Biochemist: This site on PncC, the nicotinamide-nucleotide amidohydrolase of an Elusimicrobiota bacterium, mixes greasy leucines with charged side chains. How does an 81-residue minibinder cover the former without burying the latter unpaired?

The target: MYSINDEPLEVVVADMLKTQNKTIALAESCTGGMITSQLVSVPGISSNLVAGLVTYSNESKIKQLGVKSATLEKFGAVSDETAREMAEGLYKVTGADIALSVTGIAGPDGGSEEKPKGLVYIALKHQDSIESFQLKLTGNRQRIRTLATLNALDIIRKYLKKVGT

The starting binder: QNEEIGLLLFWRFVQLFMLMFDDDDDFETENLGSEEGLIKVMIKALKKGVSDSLFEAIREYAEFLEDEELLKAVEEYEARQ

Structural biologist: We can compare variants, each built on the running best. The structures and binding effects are computed, not measured, and may be mistaken.

Biochemist: Take tyrosine in place of the binder's Leu32.

Structural biologist: This loop leucine grazes the target's Thr138, Arg143 and Leu147. The swap brings a large predicted loss. Tyrosine brushes only Leu147, and binder Glu30 loses hydrogen bonds to the target's backbone, suggesting that the ring displaces the loop.

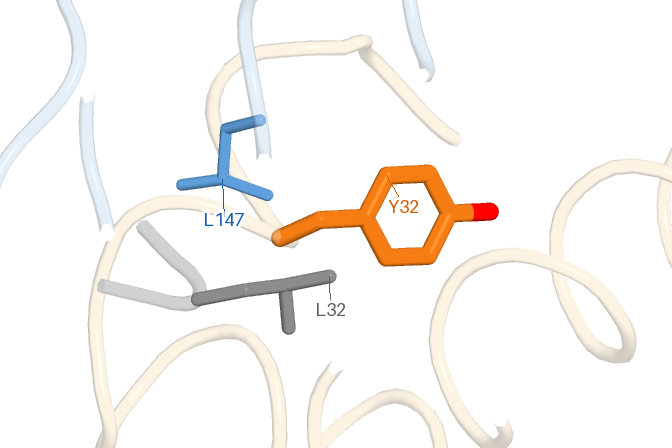
Tyrosine in place of Leu32 near target Leu147, with the old side chain gray, the new orange and the target blue. Dashes in these pictures mark polar contacts in a single prediction; only those that persist from model to model count as bonds in the text.

Biochemist: Alanine in place of Glu35?

Structural biologist: That second-helix glutamate hardly reaches target Arg143. Computed binding holds level. Alanine has no steady partner, so the contact seems dispensable.

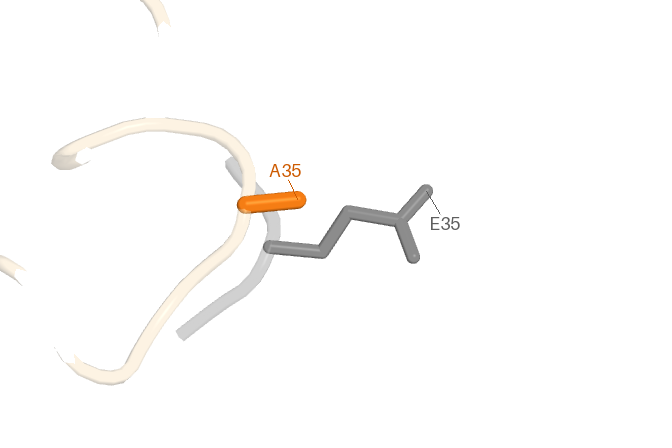
Alanine in place of Glu35, with no target residue close enough to show.

Biochemist: What about isoleucine in place of Phe10?

Structural biologist: The ring, on the first helix, rests against target Arg143, Thr146 and Leu147. Computed binding goes down sharply. Isoleucine keeps only Arg143, perhaps because a side chain branched so near the backbone fits poorly.

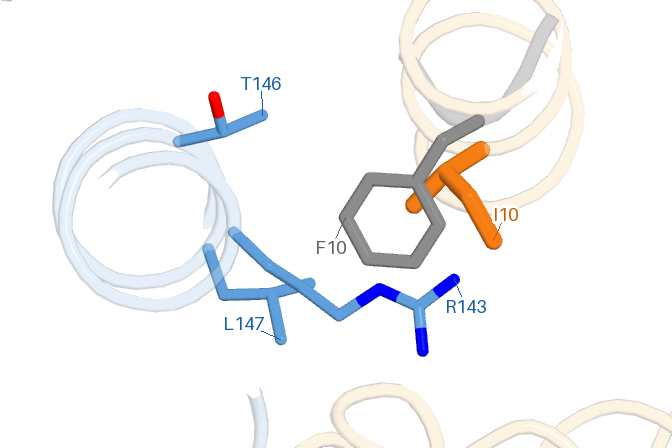
Isoleucine in place of Phe10, with target Arg143, Thr146 and Leu147.

Biochemist: Leucine in place of Gln15, methionine in place of Glu30 and alanine in place of Gly33?

Structural biologist: Gln15, on the first helix, touches target Pro8 and hydrogen-bonds to Leu9's backbone. In the loop, Glu30 lies along target Leu135 to Thr138, and Gly33's backbone bonds to Thr138 and Arg143. The predicted effect is strongly negative. No reliable pose emerges, so any explanation is tentative, though leucine cannot make glutamine's hydrogen bond.

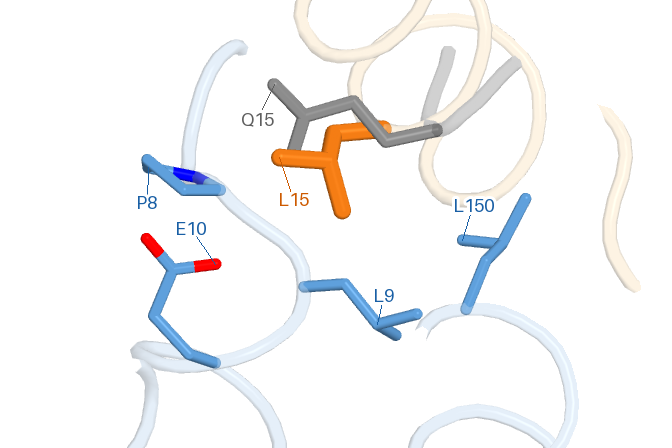
Leucine in place of Gln15, with target Pro8, Leu9, Glu10 and Leu150.

Biochemist: Threonine in place of Trp11, tryptophan in place of Gly33 and threonine in place of Ser53?

Structural biologist: Trp11, on the first helix, spans target Met34, Gln38, Thr146, Thr149 and Leu150. Gly33 makes those backbone bonds, and third-helix Ser53 bonds to target Asp6. Together they give a predicted loss. Thr53 keeps its bond and Trp33 reaches target Leu135 to Thr138, but Thr11 touches only Leu150. The vacated surface may be the cost, though no swap is isolated.

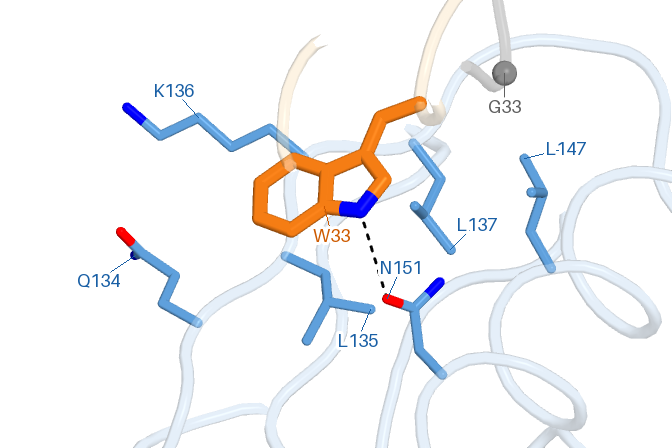
Tryptophan in place of Gly33 near target Leu135, Lys136 and Leu137, with the old binder laid onto the new pose.

Biochemist: Phenylalanine in place of Met18?

Structural biologist: This first-helix methionine sits against target Leu150, Asn151 and Asp154. The result is a predicted gain, and Phe18 joins the running best. Its partners are the same and the binder's loop even sheds contacts, so I infer that a rigid ring fills the space better than a flexible chain.

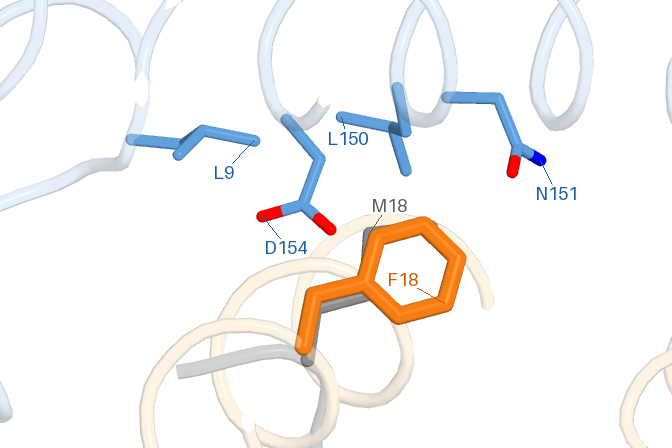
Phenylalanine in place of Met18, with target Leu9, Leu150, Asn151 and Asp154.

Biochemist: Leucine in place of Phe10?

Structural biologist: The ring still covers target Arg143, Thr146 and Leu147. Computed binding barely moves, so Phe10 stays. Leucine retains Arg143 and, unlike isoleucine, Leu147, which suggests that shape matters more than aromaticity.

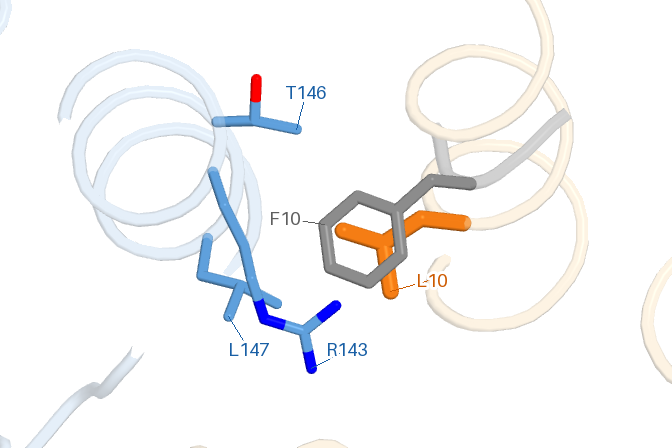
Leucine in place of Phe10, with target Arg143, Thr146 and Leu147.

Biochemist: Threonine in place of Val14, asparagine in place of Asp22 and threonine in place of Leu32?

Structural biologist: First-helix Val14 contacts target Leu147 and Leu150, and Leu32 also meets Leu147. Asp22, in the loop, forms salt bridges with target Arg157 and Lys161. The predicted loss is large, with no trustworthy pose. Removing the charge and putting hydroxyls against leucines could each contribute.

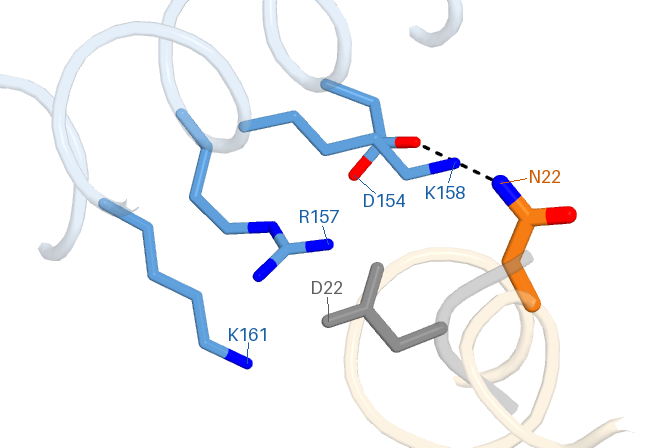
Asparagine in place of Asp22, with target Asp154, Arg157, Lys158 and Lys161.

Biochemist: Tyrosine in place of Trp11, serine in place of Gln15 and glutamine in place of Leu19?

Structural biologist: Trp11 covers its broad patch, and Gln15 bonds to target Leu9's backbone and touches Leu150. Leu19, further along the helix, meets target Leu9, Val12 and Arg157. The predicted effect is positive, and all three enter the running best. Tyr11 hydrogen-bonds to target Glu10 and Gln38 while still covering Thr146 and Leu150. Ser15 preserves the Leu9 bond, and Gln19 adds one to target Glu7's backbone. Pairing these polar groups plausibly helps, but the credit is shared.

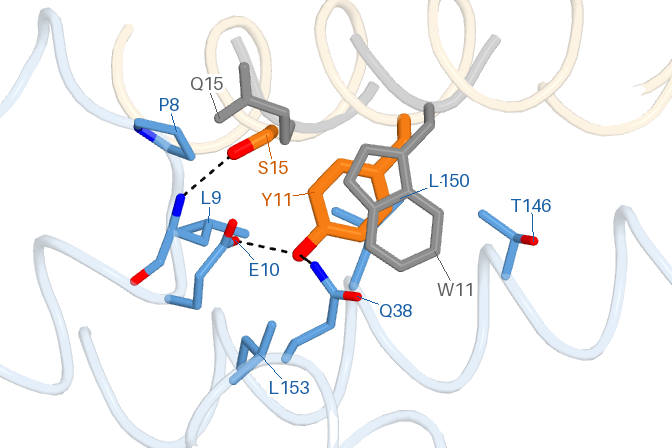
Tyrosine in place of Trp11 and serine in place of Gln15, with target Leu9, Glu10, Gln38, Thr146 and Leu150.

Biochemist: Asparagine in place of Asp67?

Structural biologist: That loop aspartate has no steady target contact. The predicted effect is neutral. Asparagine finds none either, so the charge seems unimportant.

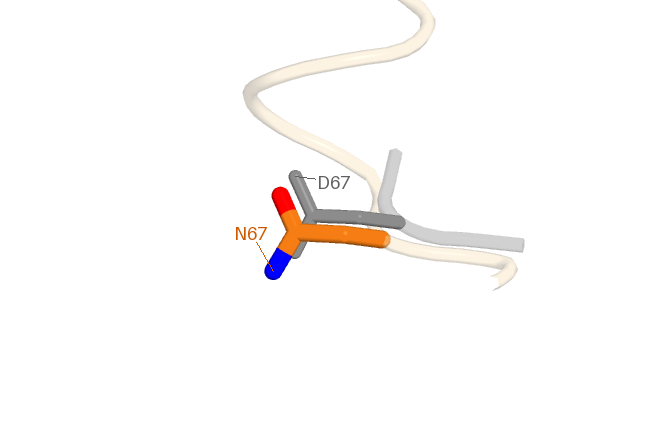
Asparagine in place of Asp67, with no target residue near enough to draw.

Biochemist: Histidine in place of Asp24?

Structural biologist: This loop residue also lacks a steady partner. Computed binding stays about the same. Histidine skims target Asp154 and Lys158, probably too lightly to matter.

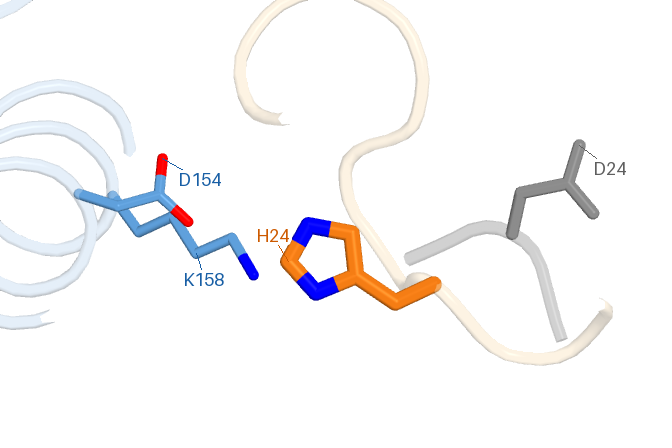
Histidine in place of Asp24, with target Asp154 and Lys158.

Biochemist: Valine in place of Leu38?

Structural biologist: From the second helix, leucine just reaches target Arg143. There is no clear predicted gain or loss. Valine does likewise, as might be expected at the fringe.

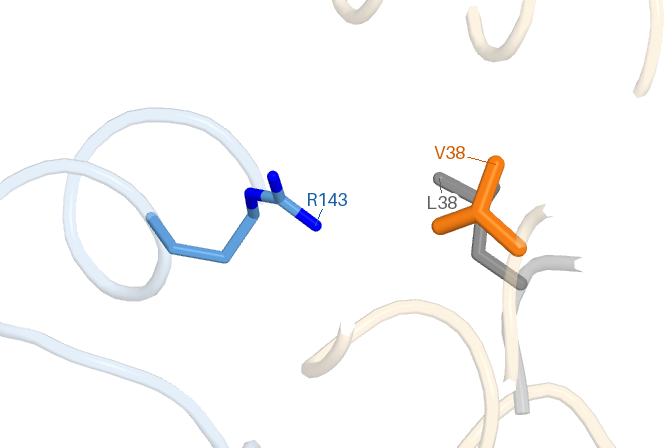
Valine in place of Leu38, with target Arg143.

Biochemist: And that swap with methionine in place of Leu8 and tyrosine in place of Met20?

Structural biologist: Neither first-helix residue holds the target, and Leu38 only grazes it. Computed binding is essentially unchanged, so none is kept. Met8 and Tyr20 also find no steady partner, and Val38 remains marginal.

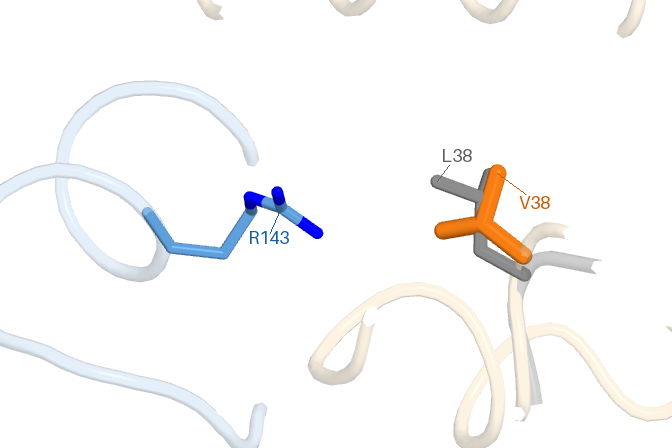
Valine in place of Leu38 in the combined variant, with target Arg143.

Biochemist: Tryptophan in place of Ser15, arginine in place of Leu16 and histidine in place of Ser53?

Structural biologist: Ser15 bonds to target Leu9's backbone. Leu16 and Ser53 both touch target Asp6, the serine with a hydrogen bond. Computed binding goes down steeply. Trp15 spreads over target Asp6 to Leu9 and Arg16 forms a salt bridge with Asp6, but both serine hydrogen bonds vanish. Their loss, or crowding, may outweigh the new contacts.

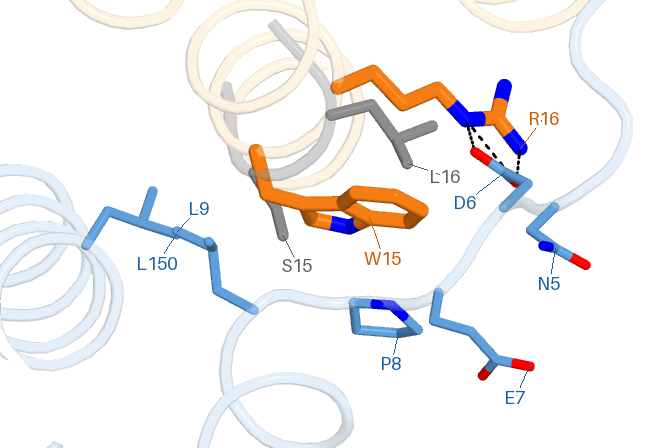
Tryptophan in place of Ser15 and arginine in place of Leu16, with target Asp6, Glu7, Pro8 and Leu9.

Biochemist: Histidine in place of Phe55?

Structural biologist: This third-helix ring makes no lasting target contact. The predicted effect is negligible. Histidine makes none either, presumably lying outside the interface.

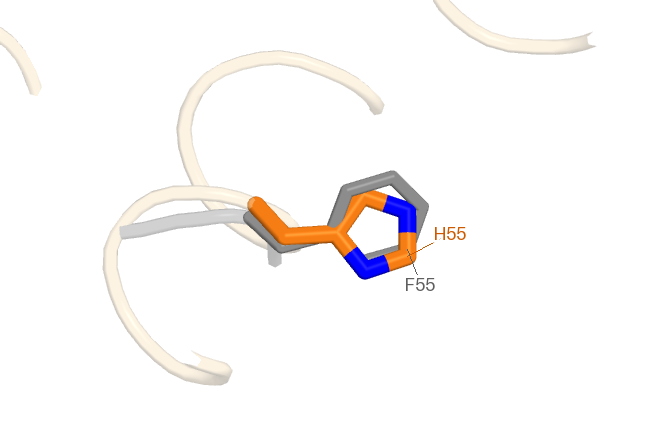
Histidine in place of Phe55, with no target residue within drawing range.

Biochemist: Aspartate in place of Glu3, glutamate in place of Leu16 and arginine in place of Gln19?

Structural biologist: Glu3, early in the first helix, brushes target Asn140, and Leu16 rests on Asp6. Gln19 bonds to target Glu7's backbone and touches Leu9 and Arg157. A large predicted loss follows. Asp3 has no steady partner, and Arg19 bonds to the backbone of target Asn5 and Glu7 but leaves Arg157. Glu16 puts negative charge beside Asp6, making repulsion a plausible but unproven cause.

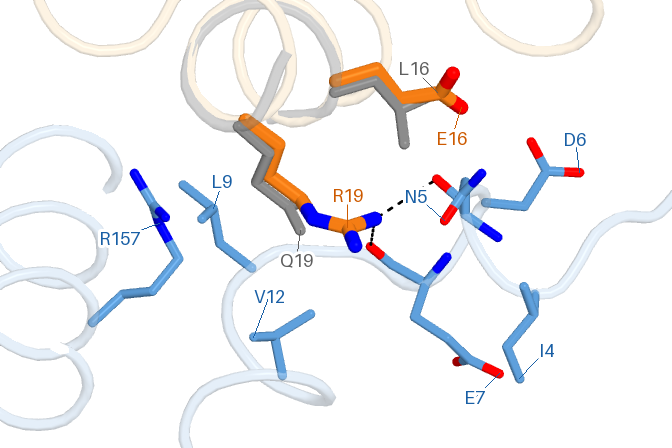
Arginine in place of Gln19 and glutamate in place of Leu16, with target Asn5, Asp6, Glu7, Leu9 and Arg157.

Biochemist: Tyrosine in place of Phe18, glutamate in place of Asp22 and threonine in place of Ser51?

Structural biologist: Phe18 lies on target Leu150, Asn151 and Asp154, Asp22 pairs with Arg157 and Lys161, and loop residue Ser51 skims Asp6. The predicted effect is heavily negative. Yet Tyr18 bonds to Asn151, Glu22 keeps both salt bridges and Thr51 bonds to Asp6. Elsewhere, binder Leu32 loses target Leu147 and binder Tyr61 loses its bond to Arg143, but the contacts don't readily explain so large a drop.

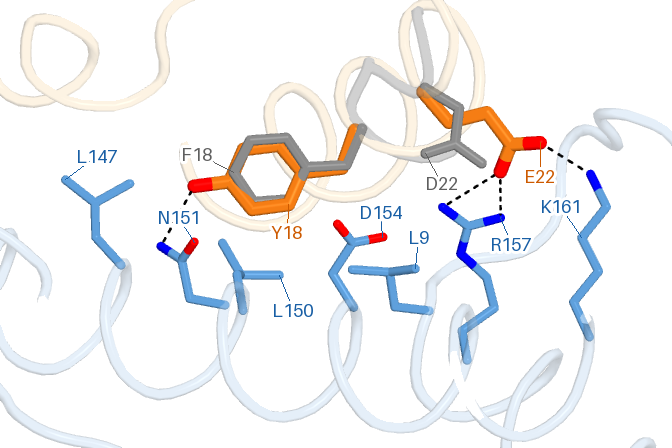
Tyrosine in place of Phe18 and glutamate in place of Asp22, with target Leu150, Asn151, Asp154, Arg157 and Lys161.

Biochemist: Tyrosine in place of Phe10?

Structural biologist: Phenylalanine again sits on target Arg143, Thr146 and Leu147. Computed binding goes down. Tyrosine keeps those partners, but binder Val14 loses Leu147 and Gly33 its bond to Thr138. The hydroxyl gains no hydrogen bond to the target and may nudge its neighbours aside.

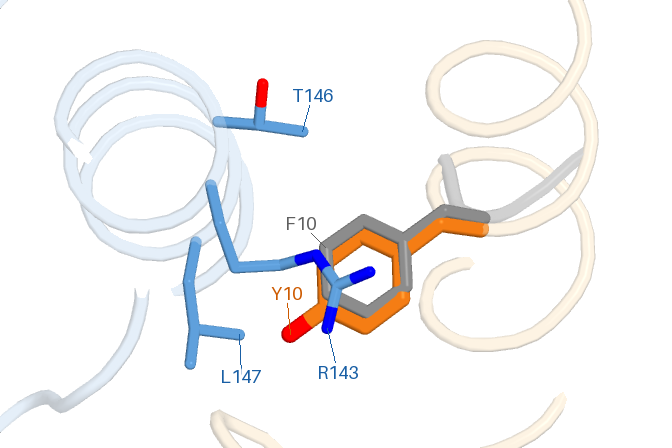
Tyrosine in place of Phe10, with target Arg143, Thr146 and Leu147.

Biochemist: Which design comes out ahead?

Structural biologist: The one carrying Tyr11, Ser15, Phe18 and Gln19, with a confidently modelled interface and a large predicted gain over the start.

Its sequence: QNEEIGLLLFYRFVSLFFQMFDDDDDFETENLGSEEGLIKVMIKALKKGVSDSLFEAIREYAEFLEDEELLKAVEEYEARQ

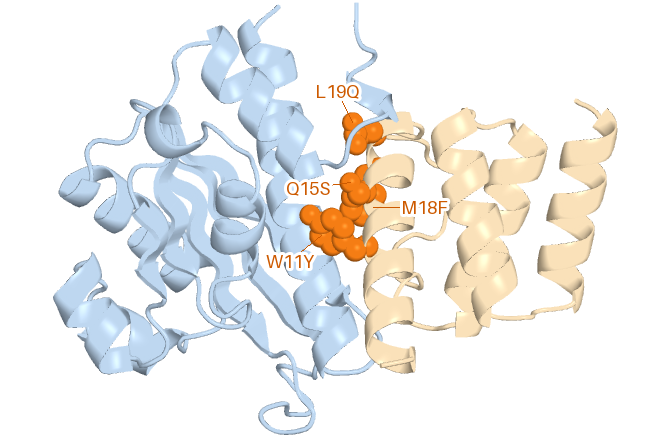
The final complex, target pale blue and binder pale orange, with side chains that differ from the start as orange spheres.

Biochemist: So what does this target want?

Structural biologist: The predictions favor a helix with a nonpolar face over target Leu147 and Leu150: phenylalanine or leucine at binder position 10, valine at 14 and phenylalanine at 18, with Leu32 alongside. Around that face they favor polar groups with partners. Binder Tyr11 reaches target Glu10 and Gln38, Ser15 and Gln19 bind exposed backbone, Ser53 meets Asp6, and Asp22 pairs with Arg157 and Lys161. Most of these preferences rest on combined swaps.

They disfavor isoleucine or tyrosine at binder position 10 and tyrosine at 32. Less certainly, they argue against a small residue at 11, losing the hydrogen bond at 15, or placing an acid beside target Asp6. Swaps at or beyond the fringe make little predicted difference.